# Nanobody design against a Streptomyces polyketide cyclase

Target, a polyketide cyclase from Streptomyces: MSGSIAQGTSQTHGNAHILHFLVRLPKRMEDVWPAVATPEGLSGWCTAVGFLQPRLDGAVSLPELGSGRVTAWDVDRVAEYTLEGGGRLRFHLERDGDTASVLRFTREFRGEGENEAVWRTRFERLIEYLGRG

Starting nanobody (VHH): EVQLQESGGGLVQAGGSLRLSCAASGSILSKNENGWYRQAPGKQREVVAVILSDGETLYVDSVKGRFTISRDNAKNTVYLQMNSLKPEDTAVYYCNVRYVENSIRKEWGKGTLVTVSS

Folding the sequences together gives this model.
Amino acid sequence: MSGSIAQGTSQTHGNAHILHFLVRLPKRMEDVWPAVATPEGLSGWCTAVGFLQPRLDGAVSLPELGSGRVTAWDVDRVAEYTLEGGGRLRFHLERDGDTASVLRFTREFRGEGENEAVWRTRFERLIEYLGRG
Amino acid sequence: EVQLQESGGGLVQAGGSLRLSCAASGSILSKNENGWYRQAPGKQREVVAVILSDGETLYVDSVKGRFTISRDNAKNTVYLQMNSLKPEDTAVYYCNVRYVENSIRKEWGKGTLVTVSS
């Protein structure tokens, strides 16, 4: 099974934006988890990572997006990073049978420069990253 | 337009201390994230410490307990107090500021060299 990317409803309220994606992945959620929950994983497909303390309320710095805290952490299922000035990134993995998973992704941010196309390209890289495995 | 200038680097023996300063050409530091980064020879630049707009401080594990980032808004300066220095702390240290106008912007200083001898 190859991966697929579906975009959910995006919302704009003033300068604030919310993007939603649903990404079907041909790997179990336990095998996807490192891609969204480790410096090596995130830097391989998503964005550079300065540091990440992998626990609730751990420190995180993403040089391209900002620094802040881990605001949700449920191993194999949820990683959420809330960044000053850089908004929020939420990765929520769900099991999809024995060999696959679904990633529910929410991006909240303010300002300009990010859009659906940027994140679709990143998720194409995620699918490729996991296939190299 | 923001300009940043680091100072305070130098040669120090292991176990010693240094205080780095980063002066800004405008009053941009007080409401924004500021950071200290370092780049050792042959390595990529890495974040060391961050101070957020509300004053909260964040550190990479390798310096936690030894380094302290602080900000003096009256002097428009951010500092890095480095204690218990080790040879592996040898690097060029850079400060930055991250701020939002129409988009996220980052401004960097030119760097100051810290050499820790064994």

The site is a patch of strands and loops. Target Phe51 and Ala59 offer a nonpolar surface, while the target stretch from Pro63 to Arg69 presents backbone groups, the Ser67 hydroxyl and two charged side chains. Acidic target Glu84 lies on a nearby loop. The starting nanobody engages this patch with all three of its binding loops (CDRs) and part of its framework.

All structures and effects here come from a predictive model rather than from measurement, and real binding may differ. Each round is compared with the reference, the best design up to that point. Numbering is sequential along each chain, not by an antibody scheme, and residues belong to the binder unless marked as the target's.

## Round 1

Once phenylalanine is in place of Leu52, asparagine in place of Ile104 and leucine in place of Lys106, the binder is predicted to grip more loosely than the reference.

In CDR2, Phe52 keeps the packing against target Ser67 and Glu84 and adds target Gly68. In CDR3, Asn104 trades a glancing contact for hydrogen bonds to target Glu114 and the target Glu112 backbone. Leu106, however, cannot form lysine's salt bridge with target Glu64. That loss may outweigh the gains, although the changes are not tested separately. The starting design remains the reference.

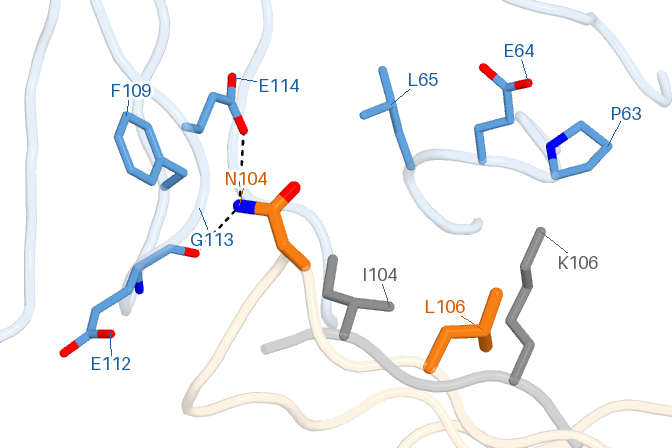
Asparagine in place of Ile104 and leucine in place of Lys106 near target Glu64, Glu112 and Glu114, with old side chains gray, new ones orange and target residues blue. Here and below, any dashes link polar atoms that lie close in one sampled model; the text counts only contacts that most of the models share.

## Round 2

With aspartate in place of Leu52, predicted affinity falls sharply.

Leucine rests against target Ser67 and Glu84, whereas the variant has no reliable placement on the target. Aspartate probably both removes nonpolar packing and brings a negative charge close to target Glu84. Leu52 stays.

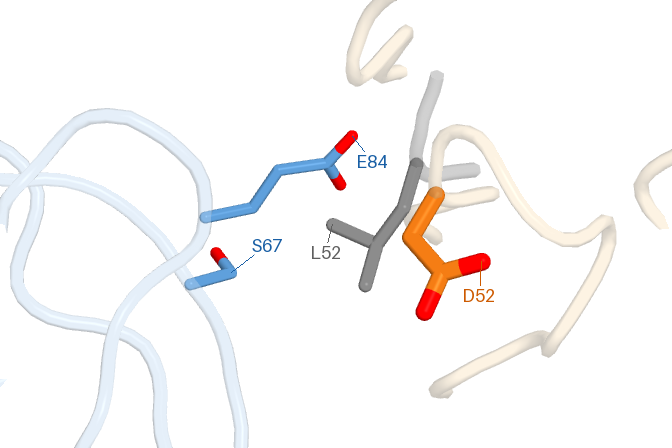
Aspartate in place of Leu52, beside target Ser67 and Glu84.

## Round 3

The variant with alanine in place of Val100 and arginine in place of Lys106 is a better predicted binder than the reference.

Arg106 retains the salt bridge with target Glu64, packs against it and hydrogen bonds to the target Pro63 backbone. Ala100, like valine, only brushes the target, but its CDR3 neighbors gain hydrogen bonds: Glu101 with target Asn15 and Gly111, and Asn102 with target Glu112. The smaller residue may let the loop settle closer. Both changes are carried forward.

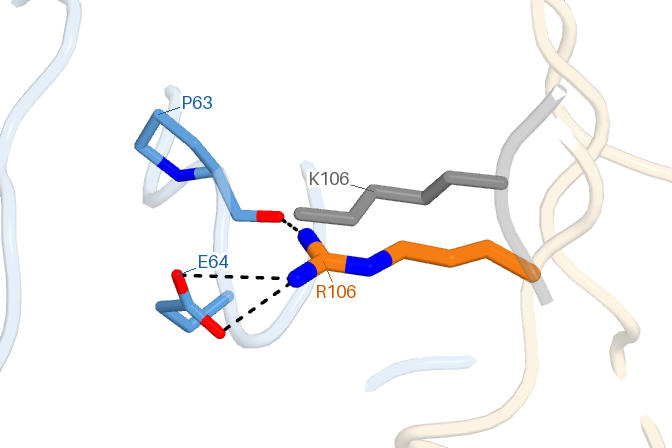
Arginine in place of Lys106, with target Pro63 and Glu64.

## Round 4

Once serine is in place of Leu58, glycine in place of Ala100 and leucine in place of Ile104, the modelled grip is far looser.

Ser58 in CDR2 still meets target Phe51 but offers the ring less nonpolar surface. Gly100 makes no lasting contact and may leave CDR3 too flexible. Packing at position 104 moves from target Gly113 and Glu114 to target Leu65, Gly85 and Gly86, and Glu101 loses its bond to target Asn15, suggesting a displaced loop. None of the changes is kept.

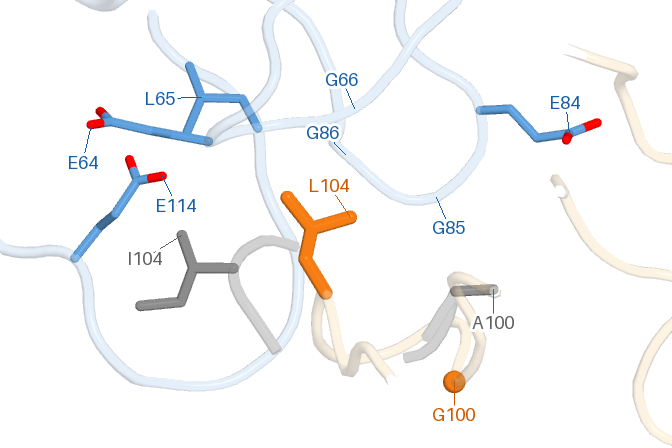
Leucine in place of Ile104 and glycine in place of Ala100, near target Leu65, Gly85, Gly86 and Glu114.

## Round 5

With phenylalanine in place of Arg98 in CDR3, affinity is expected to increase.

Arginine hydrogen bonds to the backbone of target Pro63 and Glu64. The ring gives up those bonds and lies against target Glu64, Leu65 and Gly66, where the missing side chain of glycine may suit a flat partner. Elsewhere, Leu58 gains packing with target Ala59 and Ser67, and Asp61 bonds to target Gln53, though Glu101 loses backbone hydrogen bonds. Phe98 enters the reference.

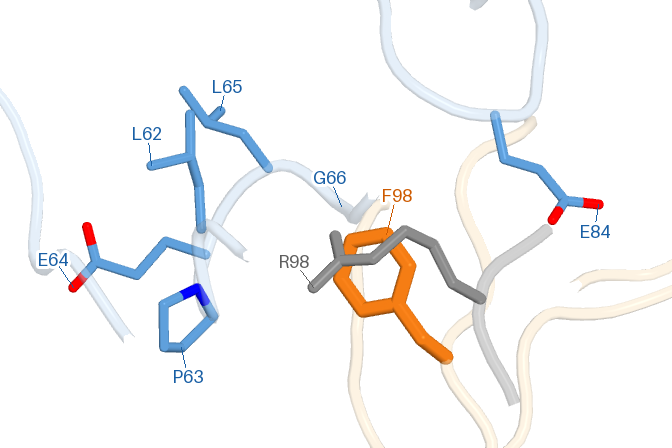
Phenylalanine in place of Arg98, alongside target Pro63, Glu64, Leu65 and Gly66.

## Round 6

The variant with lysine in place of Arg106 is a worse predicted binder than the reference.

Both residues hydrogen bond to the target Pro63 backbone. In this reference arginine also packs against that proline, while lysine forms a salt bridge with target Glu64 instead. Arginine's broad, flat end thus seems worth more here than the charge pair, and it is retained.

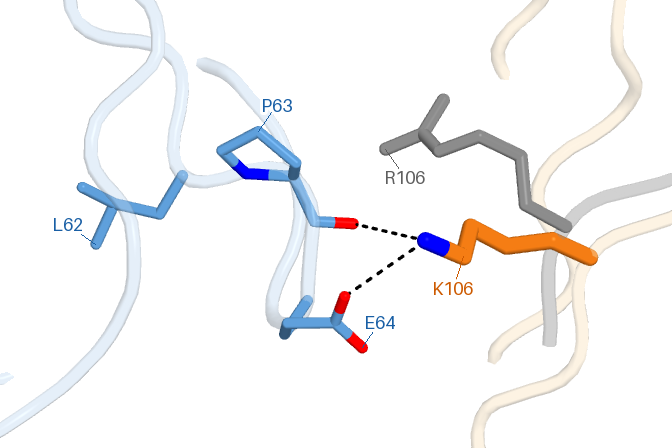
Lysine in place of Arg106, with target Leu62, Pro63 and Glu64.

## Round 7

Once tyrosine is in place of Ser53, aspartate in place of Phe98 and valine in place of Ile104, the binder is expected to hold on far more loosely.

No dependable bound arrangement emerges, so only the old contacts offer clues. Ser53 in CDR2 hydrogen bonds to target Glu84, where tyrosine may be too bulky. Aspartate replaces a well-packed ring with a negative charge near target Glu64, while Ile104 has little contact to lose. The reference stands.

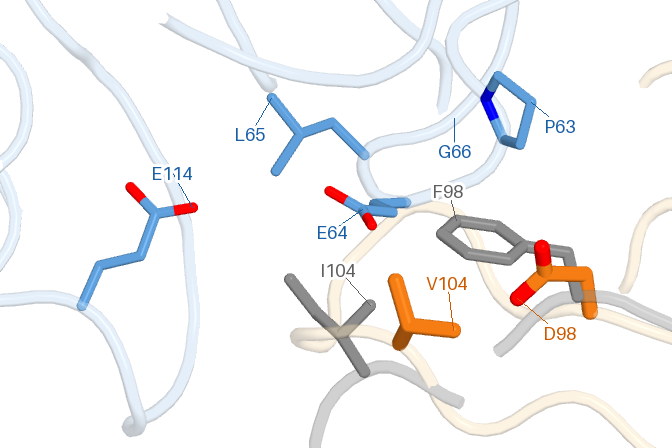
Aspartate in place of Phe98 and valine in place of Ile104, overlaid on the reference pose near target Glu64, Leu65, Gly66 and Glu114.

## Round 8

With tyrosine in place of Glu33 and glutamate in place of Leu52, computed affinity drops steeply.

Glu33 in CDR1 hydrogen bonds to both the side chain and the backbone of target Ser67, which tyrosine is unlikely to reproduce. Glu52 would again put an acid near target Glu84. Either could be responsible, but the variant's position is too uncertain to tell. Both are discarded.

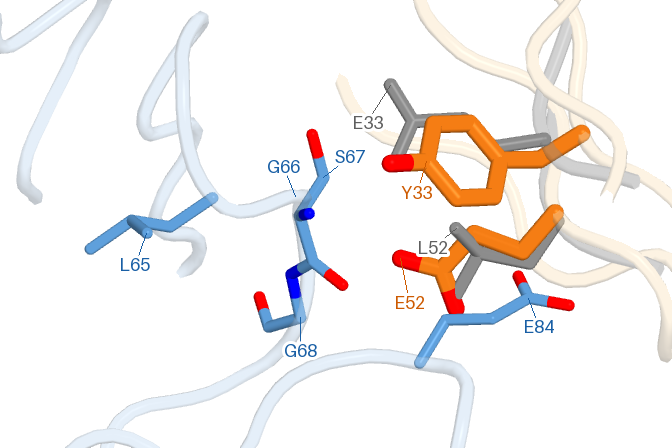
Tyrosine in place of Glu33 and glutamate in place of Leu52, overlaid on the reference pose near target Ser67, Gly68 and Glu84.

## Round 9

The variant with aspartate in place of Glu33 is predicted to be a far worse binder than the reference.

The charge is unchanged and the side chain is just one carbon shorter, yet the binder no longer docks convincingly. The hydrogen bonds to target Ser67 appear to need glutamate's full reach. Glu33 stays.

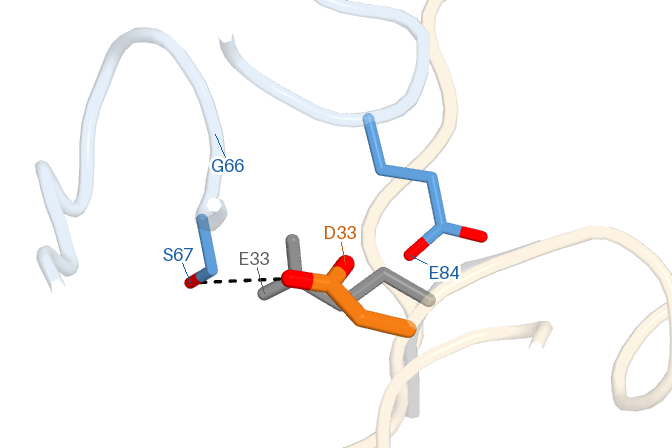
Aspartate in place of Glu33, with target Gly66, Ser67 and Glu84.

## Round 10

Once aspartate is in place of Glu56, arginine in place of Phe98 and asparagine in place of Ile104, the binder is predicted to grip more tightly.

Asp56 in CDR2 preserves the salt bridge with target Arg69. Arg98 recovers its bonds to the backbone of target Pro63 and Glu64, and Asn104 bonds to the target Glu112 backbone where isoleucine made only faint contacts. Glu101 also bonds to target Asn15, although Arg106 loses its packing against target Pro63.

Since phenylalanine outperforms arginine in round 5, the gain may come from the other changes or from the combination. All three are carried forward.

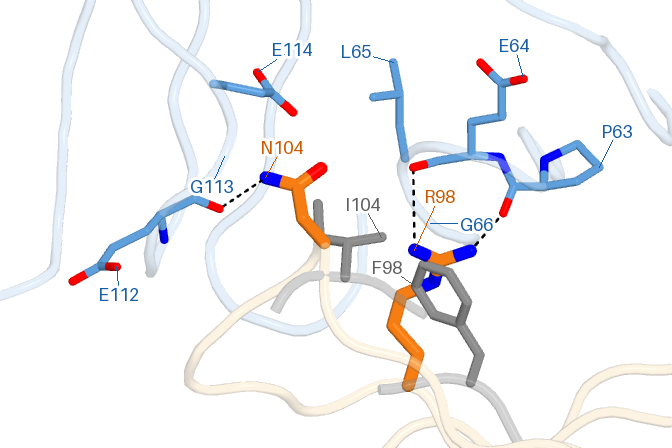
Arginine in place of Phe98 and asparagine in place of Ile104, near target Pro63, Glu64 and Glu112.

## Round 11

With aspartate in place of Glu33 and glycine in place of Ser53, predicted affinity decreases greatly.

Asp33 only grazes target Ser67, supporting the idea that it is too short. Gly53 loses the hydrogen bonds to target Glu84. The backbone of Asp54 bonds to that glutamate instead, but this brings two negative charges together. Neither change is kept.

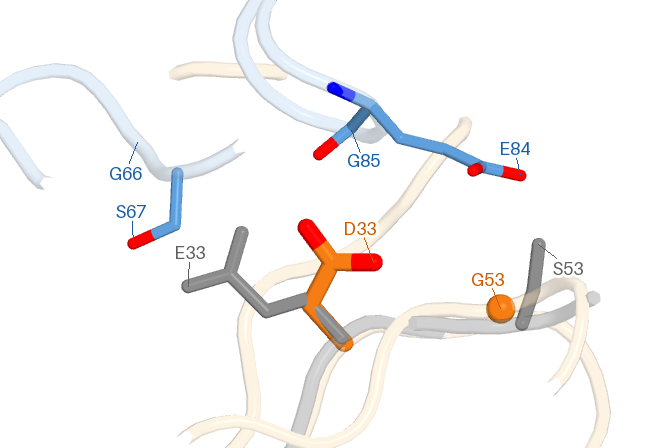
Aspartate in place of Glu33 and glycine in place of Ser53, beside target Ser67, Glu84 and Gly85.

## Round 12

The variant with glycine in place of Asn32, tyrosine in place of Leu52 and glutamate in place of Ser53 is modelled as a much poorer binder.

It has no trustworthy bound position. Asn32 in CDR1 makes no consistent contact, so suspicion falls more on CDR2: tyrosine may crowd target Ser67, and Glu53 may repel target Glu84. An effect of glycine on loop shape remains possible. The reference is unchanged.

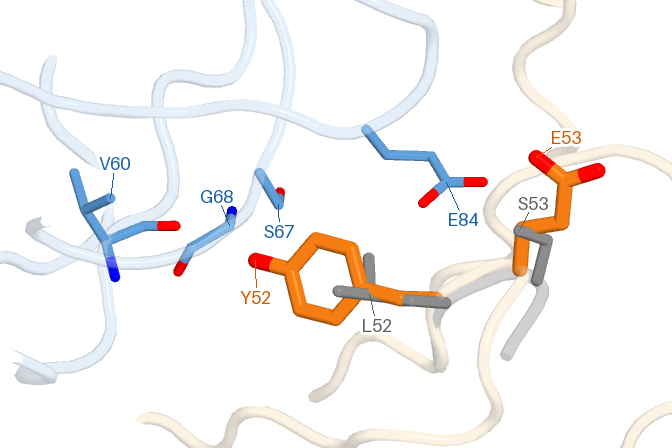
Tyrosine in place of Leu52 and glutamate in place of Ser53, overlaid on the reference pose near target Ser67, Gly68 and Glu84.

## Round 13

Once threonine is in place of Val50, isoleucine in place of Thr57 and serine in place of Asn102, the expected grip is far weaker.

In the reference, Val50 in CDR2 packs against target Ser67, Thr57 skims target Arg69, and Asn102 rests on target Gly111 while bonding to the target Glu112 backbone. Added polarity at 50 or shorter reach at 102 could be costly, but the variant cannot be placed well enough to say. All three are dropped.

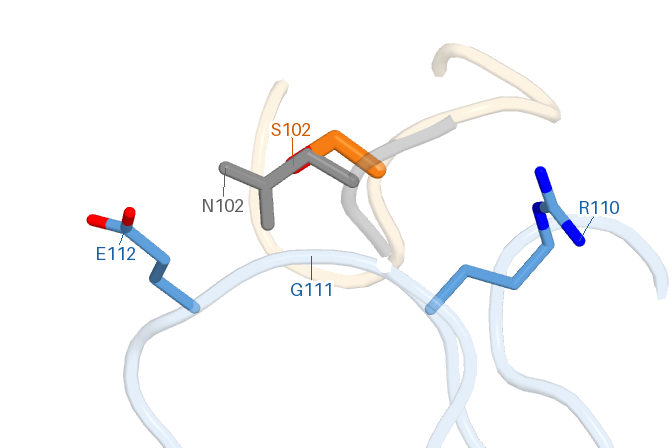
Serine in place of Asn102, with target Arg110, Gly111 and Glu112.

## Round 14

With phenylalanine in place of Tyr59 in CDR2, predicted affinity stays about the same.

Either ring makes only marginal contact with target Phe51 and Gln53, so the hydroxyl seems dispensable. Glu101 loses a backbone bond to target Gly111 without evident cost. The reference keeps tyrosine.

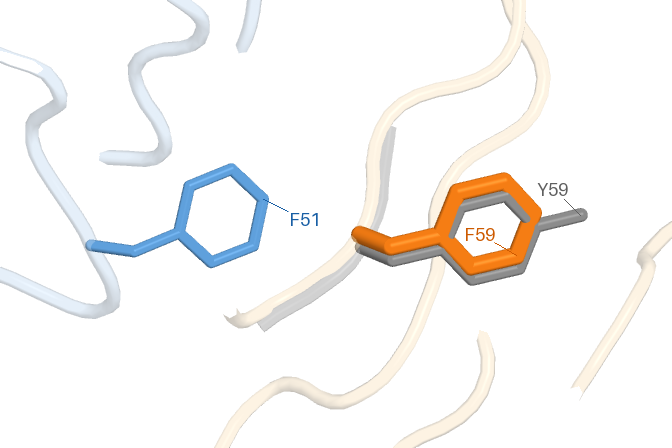
Phenylalanine in place of Tyr59, near target Phe51.

## Round 15

The variant with glutamine in place of Asn104 is predicted to bind about as well as the reference.

The longer amide exchanges the bond to the target Glu112 backbone for bonds to target Glu114 and the target Glu64 backbone. Asn102 also loses its bond to target Glu112, and the gains and losses plausibly cancel. Asn104 stays.

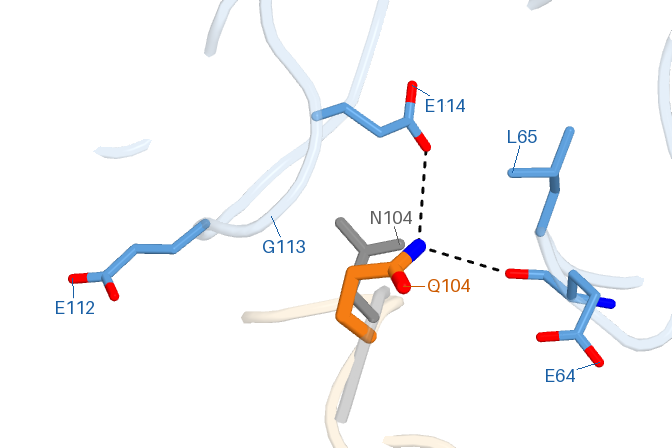
Glutamine in place of Asn104, among target Glu64, Glu112 and Glu114.

## Round 16

Once glutamate is in place of Asp56 and lysine in place of Arg98, the computed grip is far looser.

Glu56 still pairs with target Arg69, as in earlier references, making lysine the likelier cause. Lys98 bonds to the target Pro63 backbone but lacks arginine's bond to target Glu64 and its packing against target Leu65. Leu52 and Leu58 also lose their packing against target Ser67. Neither change is adopted.

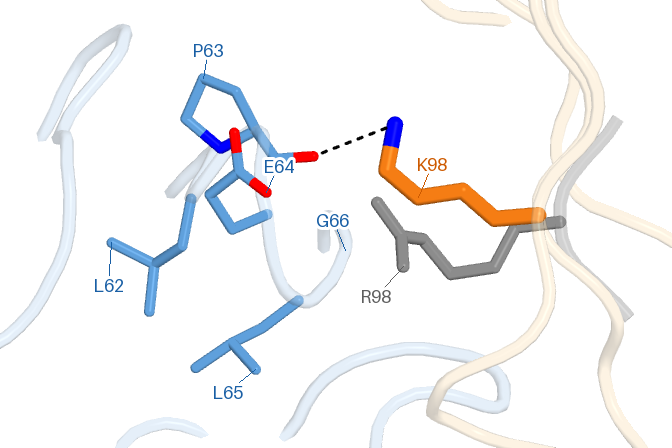
Lysine in place of Arg98, alongside target Pro63, Glu64, Leu65 and Gly66.

## Round 17

With serine in place of Ala100, affinity is expected to remain roughly level.

Alanine hardly reaches the target, whereas serine hydrogen bonds to target Glu84. Leu58 gains packing against target Arg69, and framework Tyr37 loses it against target Pro63. The new bond may merely repay the cost of removing water from the hydroxyl. Ala100 stays.

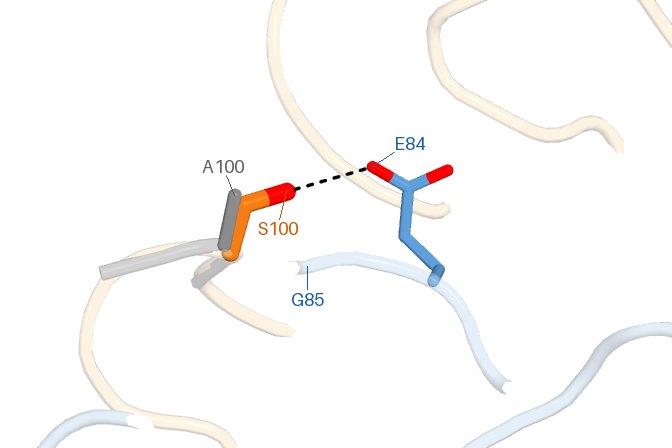
Serine in place of Ala100, with target Glu84 and Gly85.

## The final design

The best design overall comes from round 10: EVQLQESGGGLVQAGGSLRLSCAASGSILSKNENGWYRQAPGKQREVVAVILSDGDTLYVDSVKGRFTISRDNAKNTVYLQMNSLKPEDTAVYYCNVRYAENSNRREWGKGTLVTVSS

It carries aspartate in place of Glu56, alanine in place of Val100, asparagine in place of Ile104 and arginine in place of Lys106. It is predicted to bind far better than the starting nanobody, and its interface is modelled with confidence.

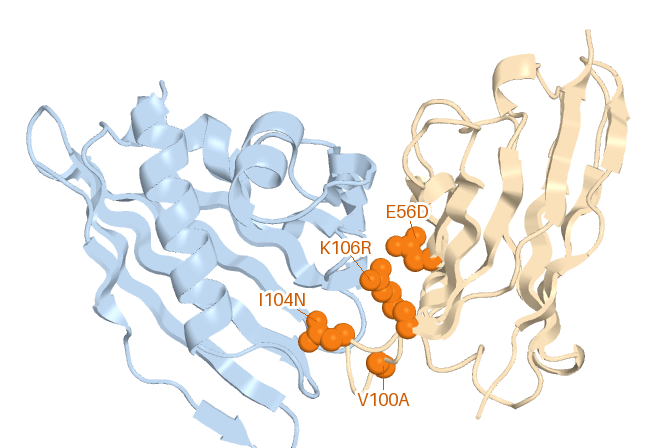
The whole final complex, with the target pale blue, the binder pale orange and side chains that differ from the start as orange spheres.

## What this target wants from a binder

The predictions favor a closely fitted core around target Ser67 and Glu84: full-length glutamate at 33, aliphatic Val50 and Leu52, and a small hydrogen-bonding serine at 53. Beside it, Val47, Leu58 and Val60 cover target Phe51, and an acid at 56 pairs with target Arg69.

Along target Pro63 to Gly66, they favor broad, flat-ended side chains, namely arginine or phenylalanine at 98 and arginine over lysine at 106. Alanine or serine suits 100, and either amide suits 104. Polar residues from 101 to 104 bond largely to the target backbone from Arg110 to Glu112.

The clearest things to avoid are aspartate at 33 or 52, each of which alone causes a large predicted loss. Aromatics at 52, replacements for Ser53, serine at 58, and aspartate or lysine at 98 also look unfavorable, though they are seen only alongside other changes.